# Design review: an antibody Fv against ribosomal protein uS17

The target was uS17, a protein of the small ribosomal subunit, from the Patescibacteria group. The site lay mostly on its β-strands and extended to nearby loops and the C-terminus.

Target sequence: MSKVSTAATTEQPKIGGRQFNGTVVSDKNDKTIVVKVESIKQHPKYHKRYTVSRRFKVHDEKNEYHVGDKVVFVECRPLSRDKRWRVSHKI

Starting Fv: VH: QVQLVESGGVVVQPGGSLRLSCAASGFTFSKHYMHWVRQAPGKGLEWVSLITDKRGETHYSDSVKGRFTISRDNSKNSLYLQMNSLRTEDTALYYCAKLTFFISKEYLEDAWGQGTLVTVSS VL: QSVLTQPPSASGTPGQRVTISCSGSSANTVLPFVNWYQHLPGTAPKLLIYSNNYRASGVPDRFSGSKSGTSASLAISGLQSEDEADYYCAAHLPEGRYVFGGGTKLTVL

A model of the two together, with the target as the first chain:
């Protein structure tokens, strides 16, 4: 049994790096979840608030997060071309 | 209108047990994390415990872990706190709460009860 | 002692701007998302600010929140006598924990 490399898990959040919270909407891929993040914005002219959402590919090293989970994730050095986020914790 | 109503707070002896209840209405109870928060006389707010939505995972502050058990009954829209091995420092006003933890249309508003007083004294 | 540290008291006169700080004391490099509560004795706590800087429904725009690094701040502009209360920061932490700061008693002179 080879040791699991911890090199991919040695990536640490950047100091002052961005963080988000949201809901897991996909856990189909190995070590990758998709998290929906909602934001409240205000129209600059009419001042009405509205909600927008965005989806992020987030690293889940242990495959421990599932659809419906509420998570916080943080910016990290890229783990692959499409992944620069990792789960910090579940809420 | 969202409403949380706590009950069950009384005077008990140290080492005793007590079960608090919280009746919820006005929202989809099963979709929300529920919390107990307490305030001892002359002290600040202290988070006690939470239970997640349908998955029912529980978490506790270190001060109560192993002595208190949070539970929910989604069919009755009710939250409970079983408190065992009570100590004088558990004397507090206990709030049932639905706390906001991130931005989402479904979860933007807090709800708090008025609290139920637990007094642990000889 | 709380993971979130607040000054025990603050004061101001009507019309002034007052700020209340909230600092993380853990070794974490990223401050969690911070909520702010107003608490008047005899009533339930009231959410003022969630997720660092969003005002809760019905909260006047003279209340604002900000976060920078490991510190968060609640600002109250145009201070009014009814703002005299206890103020708490709060946050979700890893492993399912939630935490309140120690609280700040605001006195309006």
């Amino acid at each position: 049994m080879s040791k699991v490399s911890t090199a991919a898990t040695t990536e640490q959040p950047k100091i002052g790096g961005r963080q988000f919270n949201g809901t897991v909407v996909s856990d189909k891929n190995d070590k990758t979840i998709v998290v929906k993040v909602e934001s409240i914005k205000q129209h600059p002219k009419y001042h009405k608030r509205y909600t927008v959402s965005r989806r992020f590919k987030v690293h889940d090293e242990k495959n421990e997060y599932h659809v419906g989970d509420k998570v916080v994730f943080v910016e990290c050095r890229p783990l692959s071309r499409d992944k620069r986020w990792r789960v910090s914790h579940k809420i | 209108q969202v409403q949380l109503v706590e009950s069950g707070g009384v005077v008990v002896q140290p080492g005793g047990s007590l079960r608090l209840s919280c009746a919820a209405s006005g929202f989809t109870f099963s979709k929300h994390y529920m919390h107990w928060v307490r305030q001892a006389p002359g002290k600040g707010l202290e988070w006690v415990s939470l239970i997640t939505d349908k998955r029912g995972e529980t978490h506790y502050s270190d001060s109560v872990k192993g002595r208190f058990t949070i539970s929910r009954d989604n069919s009755k829209n009710s939250l409970y706190l079983q408190m065992n091995s009570l100590r004088t420092e558990d004397t507090a006003l206990y709030y049932c709460a639905k706390l906001t933890f991130f931005i989402s249309k479904e979860y933007l508003e807090d709800a708090w009860g008025q609290g139920t007083l637990v007094t642990v004294s000889s | 002692q709380s993971v979130l540290t607040q000054p025990p008291s603050a004061s101001g006169t009507p019309g002034q701007r007052v700020t209340i700080s909230c600092s993380g004391s853990s070794a974490n490099t990223v401050l969690p998302f911070v909520n702010w509560y107003q608490h008047l004795p005899g009533t339930a706590p009231k959410l003022l600010i969630y997720s660092n800087n969003y005002r809760a429904s019905g909260v006047p725009d003279r209340f604002s929140g900000s976060k920078s690094g490991t510190s968060a701040s609640l600002a109250i502009s145009g201070l009014q006598s009814e703002d005299e209360a206890d103020y708490y920061c709060a946050a979700h932490l890893p492993e399912g924990r939630y935490v309140f700061g120690g609280g700040t008693k605001l006195t309006v002179l």

The site included target residues Q19 to T23, E38 to I40, R49, T51, D69, K70, V72 and H89 to I91. Binder residues are marked VH or VL, and each chain is numbered sequentially rather than by an antibody scheme. Every structure and binding outcome here was computed, not measured. Each mutant was made from, and compared with, the best design so far, called the template.

## 1. VH K105P

Bearing VH K105P, the Fv was predicted to bind about as strongly as before, and the template stayed. The lysine's backbone hydrogen bond to target E38 gave way to proline packing against target T51. VH S104 gained a hydrogen bond to that glutamate, which may have offset the loss.

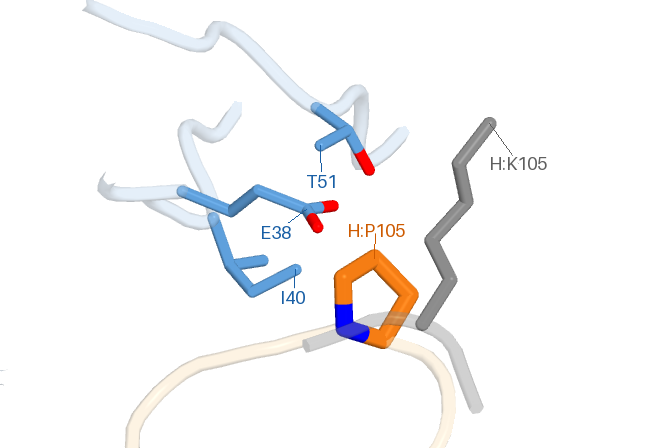
VH K105P beside target E38, I40 and T51, with the old side chain gray, the new one orange and target residues blue. Only one of the repeated predictions is pictured each time, with dashes for its possible hydrogen bonds; the text follows the consensus of the predictions, so the two can differ.

## 2. VH F102E

The predicted effect of VH F102E was a large drop in binding, and it was discarded. The phenylalanine had rested against target N21 and K70, whereas the mutant could not be placed reliably. Burying a carboxylate there probably cost more than the nearby lysine could repay.

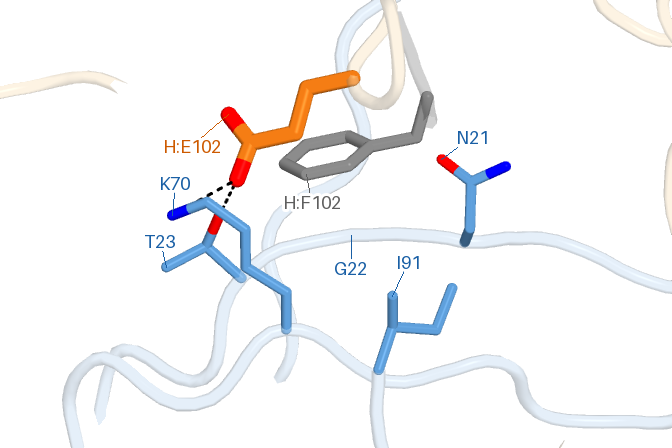
VH F102E with target N21, G22, T23, K70 and I91.

## 3. VH F102M

VH F102M was expected to strengthen the complex, and this mutant became the template. Methionine kept the contacts with target N21 and K70 and added G22, while VH S104 gained a hydrogen bond to target E38. A flexible nonpolar chain may have followed the strand surface more closely than a rigid ring.

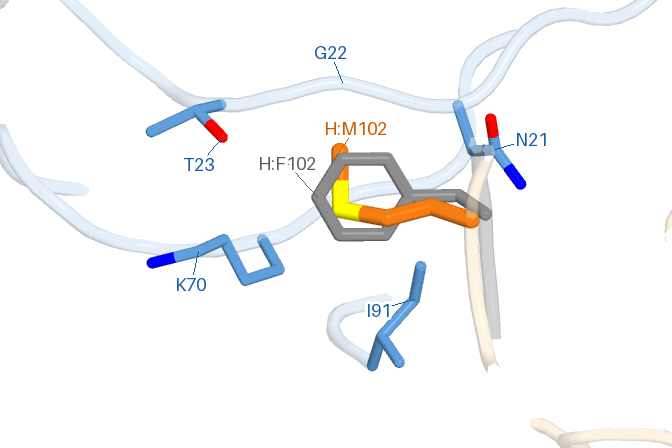
VH F102M with target N21, G22, T23, K70 and I91.

## 4. VL V30F

Given VL V30F, expected binding was essentially unaltered, so valine stayed. It had packed against target Q19 and V74, while phenylalanine found no lasting contact. That packing apparently contributed little.

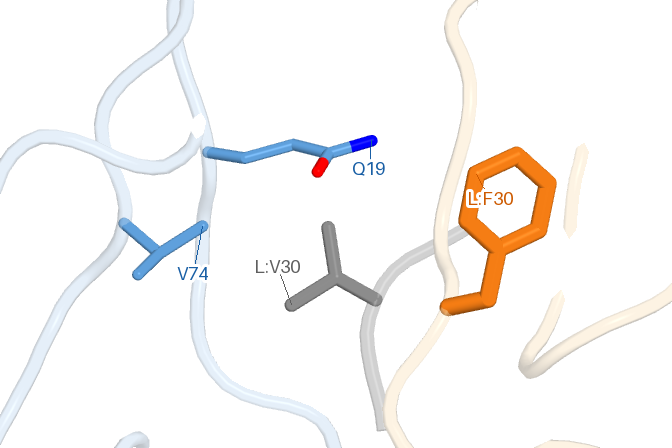
VL V30F near target Q19 and V74.

## 5. VH Y33A

For VH Y33A, predicted binding deteriorated sharply, and the template was kept. Tyrosine had both packed against target I91 and hydrogen-bonded to its backbone. The mutant gave no dependable structure of the complex. Alanine has neither the reach nor the hydroxyl for those roles, so the mutation probably removed an anchor on the target's C-terminus.

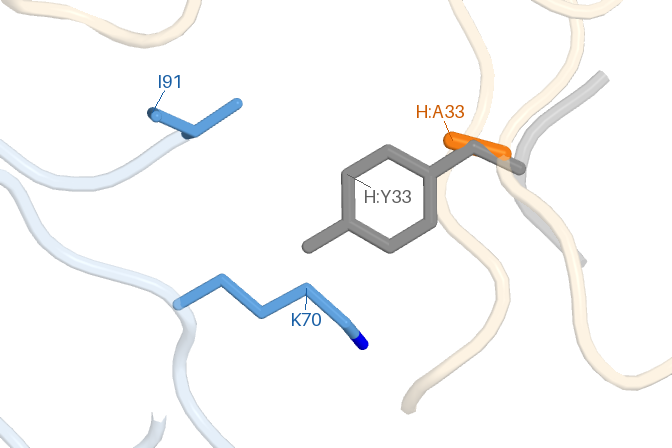
VH Y33A beside target K70 and I91.

## 6. VH L108I

With VH L108I, the Fv bound with much the same modelled strength, and leucine was retained. Isoleucine packed against target I40, which leucine had only grazed, and VL R55 no longer sat near the like-charged target R49. Both changes looked favorable but brought no clear gain.

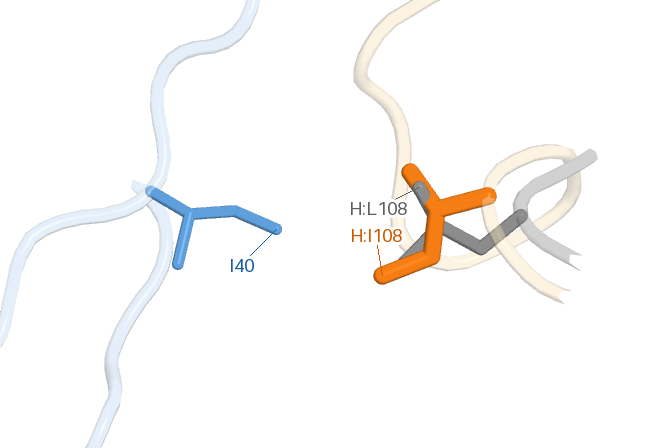
VH L108I beside target I40.

## 7. VH S104T

VH S104T left computed binding comparable to the template's and was not adopted. Serine's hydrogen bond to target E38 became a packing contact with threonine, and VH K105 lost its contact with target T51. The hydrogen bond therefore seemed replaceable.

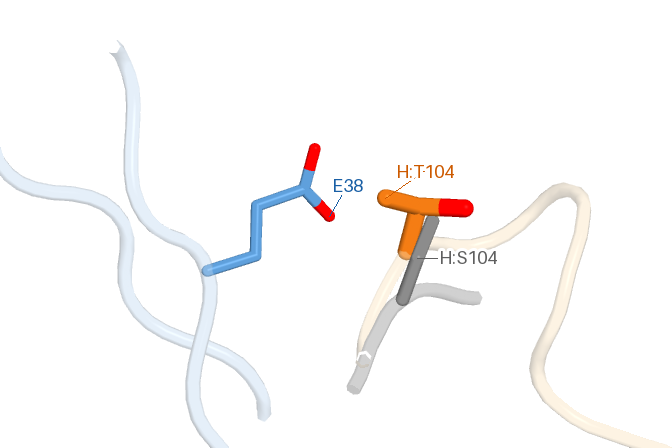
VH S104T beside target E38.

## 8. VL L93H

VL L93H was expected to leave the complex about as stable, so the template stood. Histidine, like leucine, only brushed target H89. The backbone hydrogen bond from VL L31 to target Q19 disappeared without evident cost.

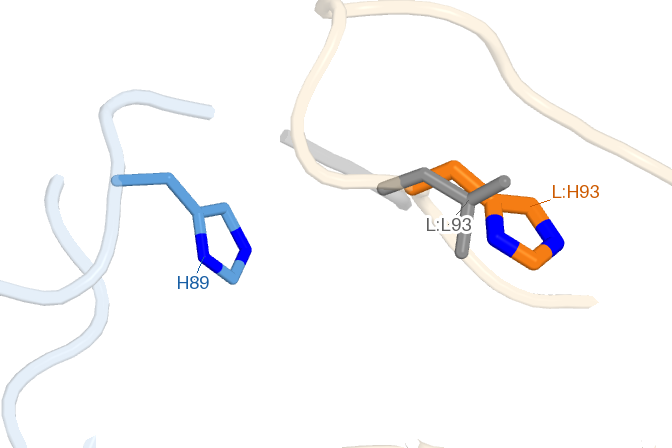
VL L93H near target H89.

## 9. VH K105Q

Given VH K105Q, the prediction was for similar binding, and lysine stayed. Both side chains lay against target T51. Together with the proline mutant, this suggested that the position did not need a positive charge.

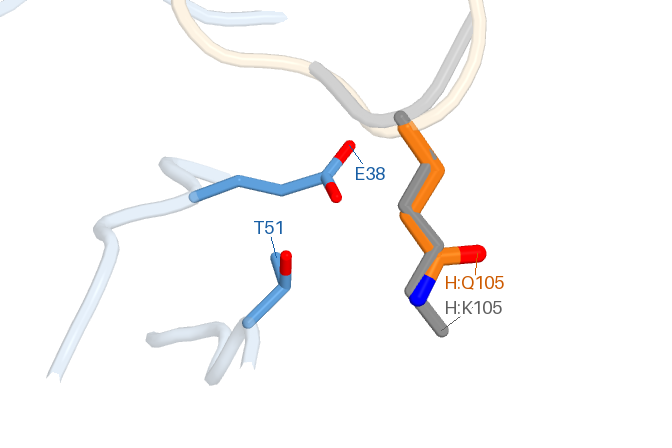
VH K105Q with target E38 and T51.

## 10. VL L93D

For VL L93D, predicted binding improved, and the mutation was carried forward. Aspartate made only the same glancing contact with target H89, and the VL L31 backbone hydrogen bond to target Q19 was lost, so the contacts did not explain the gain. Longer-range attraction to this lysine- and arginine-rich target was one possibility, consistent with histidine giving no benefit.

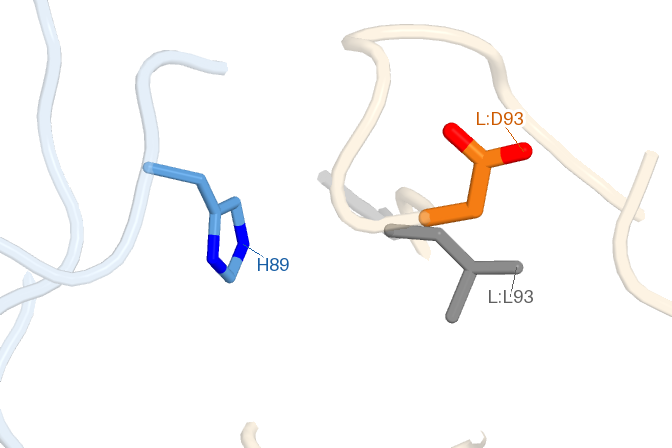
VL L93D near target H89.

## 11. VL P94K

Bearing VL P94K, the Fv was predicted to bind about as well as the template, which stayed in place. Lysine packed against target H89 as proline had, perhaps using its methylene groups in place of the ring.

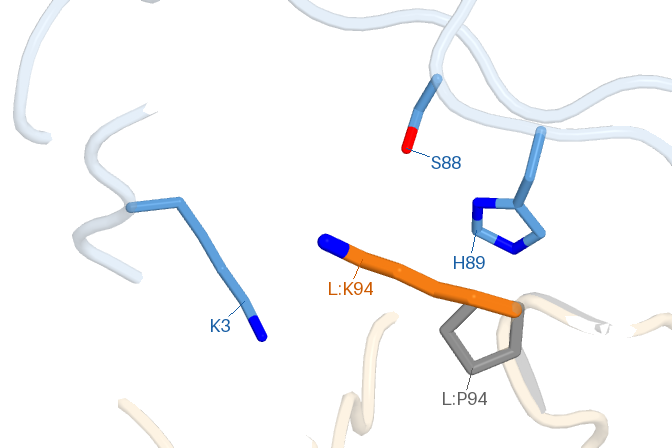
VL P94K with target K3, S88 and H89.

## 12. VL N28D

The modelled effect of VL N28D on binding was negligible, and it was not kept. Neither residue held a contact with the target, although elsewhere VH E57 was no longer close to the like-charged target D69. Adding negative charge was evidently not enough in itself.

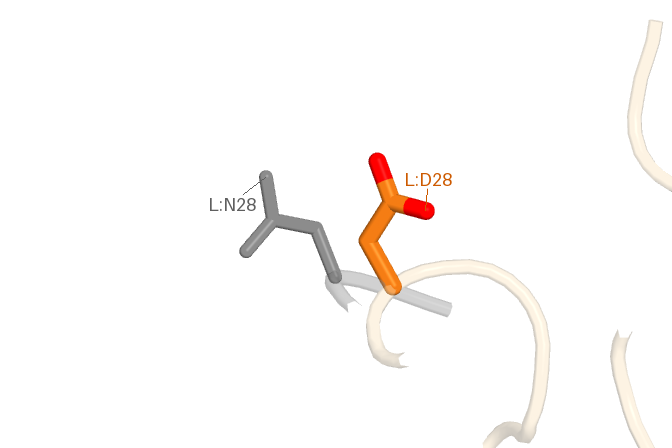
VL N28D, with no target residue close enough to draw.

## 13. VH E106D

VH E106D was expected to leave the strength of the complex roughly unchanged, and glutamate remained. Neither side chain engaged the target consistently. Shortening it while keeping the charge probably altered little at the interface.

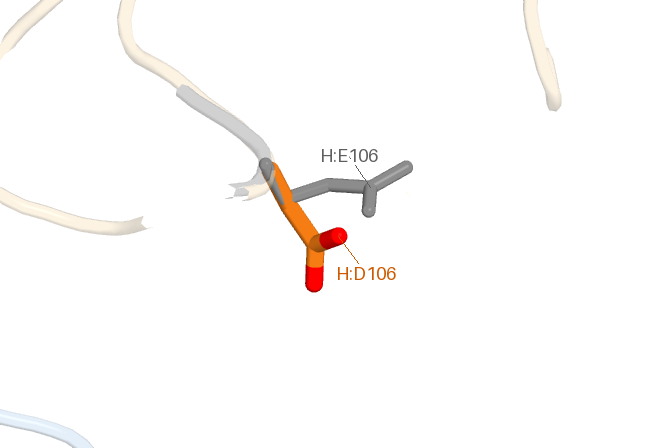
VH E106D, with no target residue near enough to show.

## 14. VH S104P

Given VH S104P, expected binding was greatly diminished, and the mutant was dropped. Serine's hydrogen bond to target E38 shrank to a marginal contact. The backbone hydrogen bonds from VH F101 to target N21 and from VH K105 to target E38 also vanished, as did VH M102 packing against target N21.

Since threonine had given up the serine's hydrogen bond harmlessly, the likelier cause was proline's constrained backbone distorting CDR-H3. The same residue had been tolerated just one position along.

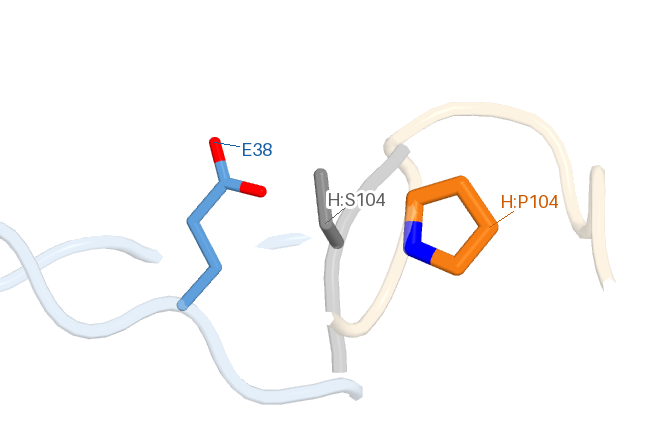
VH S104P beside target E38.

## 15. VH Y33H and R55Y, VL V30I and Y54F

For VH Y33H and R55Y combined with VL V30I and Y54F, predicted binding fell far below the template's, and none was kept. In the template, VH Y33 packed against target K70 and I91 and hydrogen-bonded to the latter's backbone, while VH R55 formed a salt bridge with target D69. VL V30 grazed target Q19, and VL Y54 rested on target I40.

The mutant's placement was too uncertain to read new contacts. The earlier alanine mutant made VH Y33H a suspect, and VH R55Y removed a salt-bridging charge, but no single mutation could be blamed.

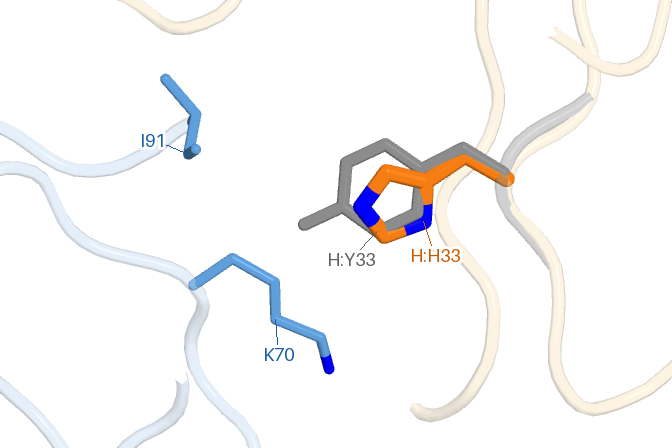
VH Y33H near target K70 and I91, with the mutant laid onto the template's pose.

## 16. VH F29I and K31N, VL Y54L and P94K

Bearing VH F29I and K31N with VL Y54L and P94K, the Fv was predicted to bind more strongly, and all four entered the template. Neither VH position had a steady target contact before or after. VL L54 kept the packing against target I40, and VL K94 that against target H89, while VL Y50 lost its contact with target I40.

These contacts did not account for the improvement. VL P94K had been neutral alone, so the gain presumably came from the other mutations or from the combination.

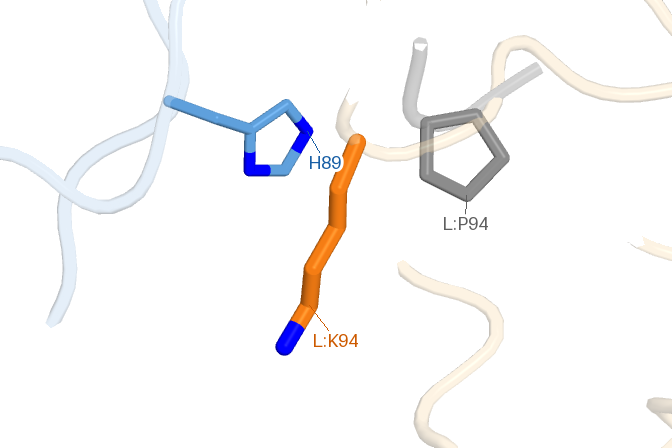
VL P94K beside target H89.

## 17. VH S104N

With VH S104N, computed binding was comparable to the template's, and serine stayed. Asparagine preserved the hydrogen bond to target E38. Like threonine, it probably let the loop keep a shape that proline could not.

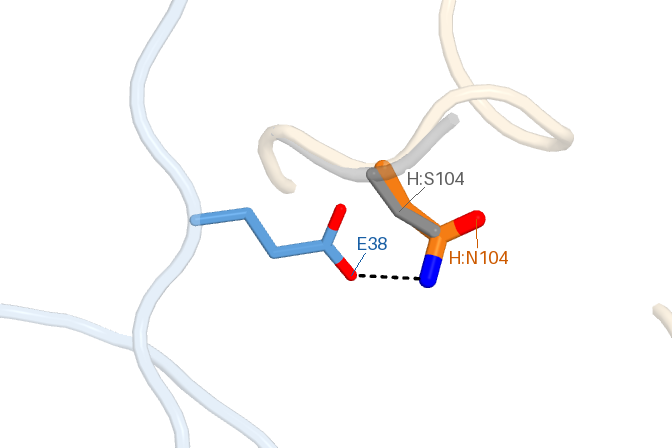
VH S104N beside target E38.

## 18. VL V30I

VL V30I was expected to make little difference to binding and was not adopted. Both side chains only skimmed target Q19. VL L54 lost its packing against target I40, and VL R55 its backbone hydrogen bond to target R49, which suggested that these CDR-L2 contacts were secondary.

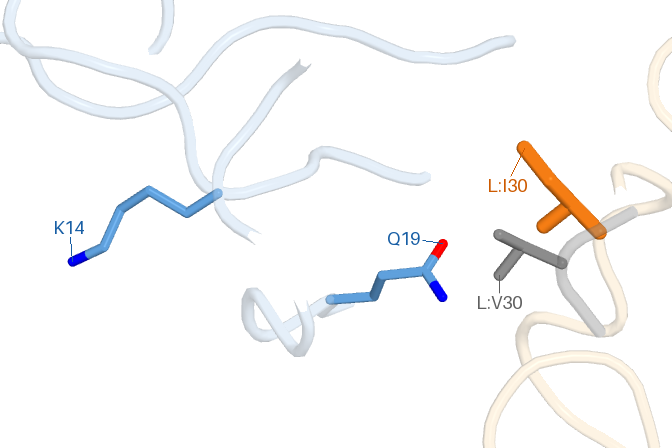
VL V30I near target K14 and Q19.

## The final design

The best design was mutant 16, which was predicted to bind far better than the starting Fv. It carried VH F29I, K31N and F102M, and VL Y54L, L93D and P94K. Its interface was modelled with confidence.

Final Fv: VH: QVQLVESGGVVVQPGGSLRLSCAASGFTISNHYMHWVRQAPGKGLEWVSLITDKRGETHYSDSVKGRFTISRDNSKNSLYLQMNSLRTEDTALYYCAKLTFMISKEYLEDAWGQGTLVTVSS VL: QSVLTQPPSASGTPGQRVTISCSGSSANTVLPFVNWYQHLPGTAPKLLIYSNNLRASGVPDRFSGSKSGTSASLAISGLQSEDEADYYCAAHDKEGRYVFGGGTKLTVL

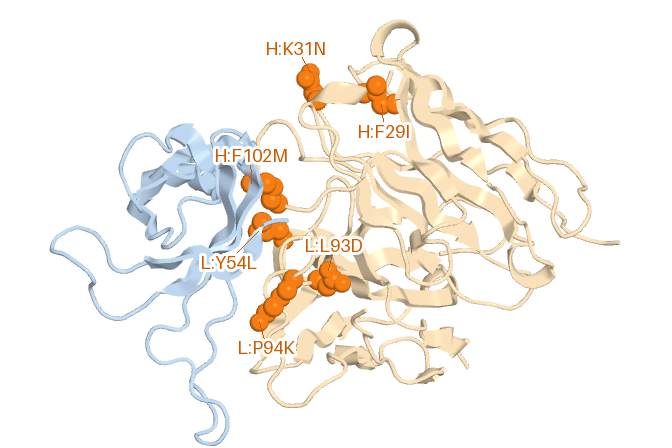
The whole final complex, with the target pale blue, the binder pale orange and side chains that differ from the start as orange spheres.

## What this target wants from a binder

The predictions favored a core built on VH Y33 and CDR-H3. Tyrosine at VH 33 supplied a ring against target K70 and I91 and a hydrogen bond to the C-terminal backbone. Methionine was the best residue tried at VH 102, across target N21, G22 and K70. VH 104 accepted a small polar side chain facing target E38, whether serine, threonine or asparagine.

Around that core, VH D53, R55 and E57 formed salt bridges with target K70, D69 and K90, respectively. VH F101 packed against target K70 and I91, VH I103 covered target E38 to I40, and VL F33 covered target Q19 to N21 and V72. None of these was mutated alone, so their importance was inferred from the modelled contacts. Aspartate was preferred at VL 93, for uncertain reasons, while VH 105, 106 and 108 and VL 28, 30 and 94 tolerated the substitutions tried.

The predictions argued against truncating VH Y33, placing an acid at VH 102 or putting proline at VH 104. They also gave reason for caution in replacing VH Y33 and R55 together.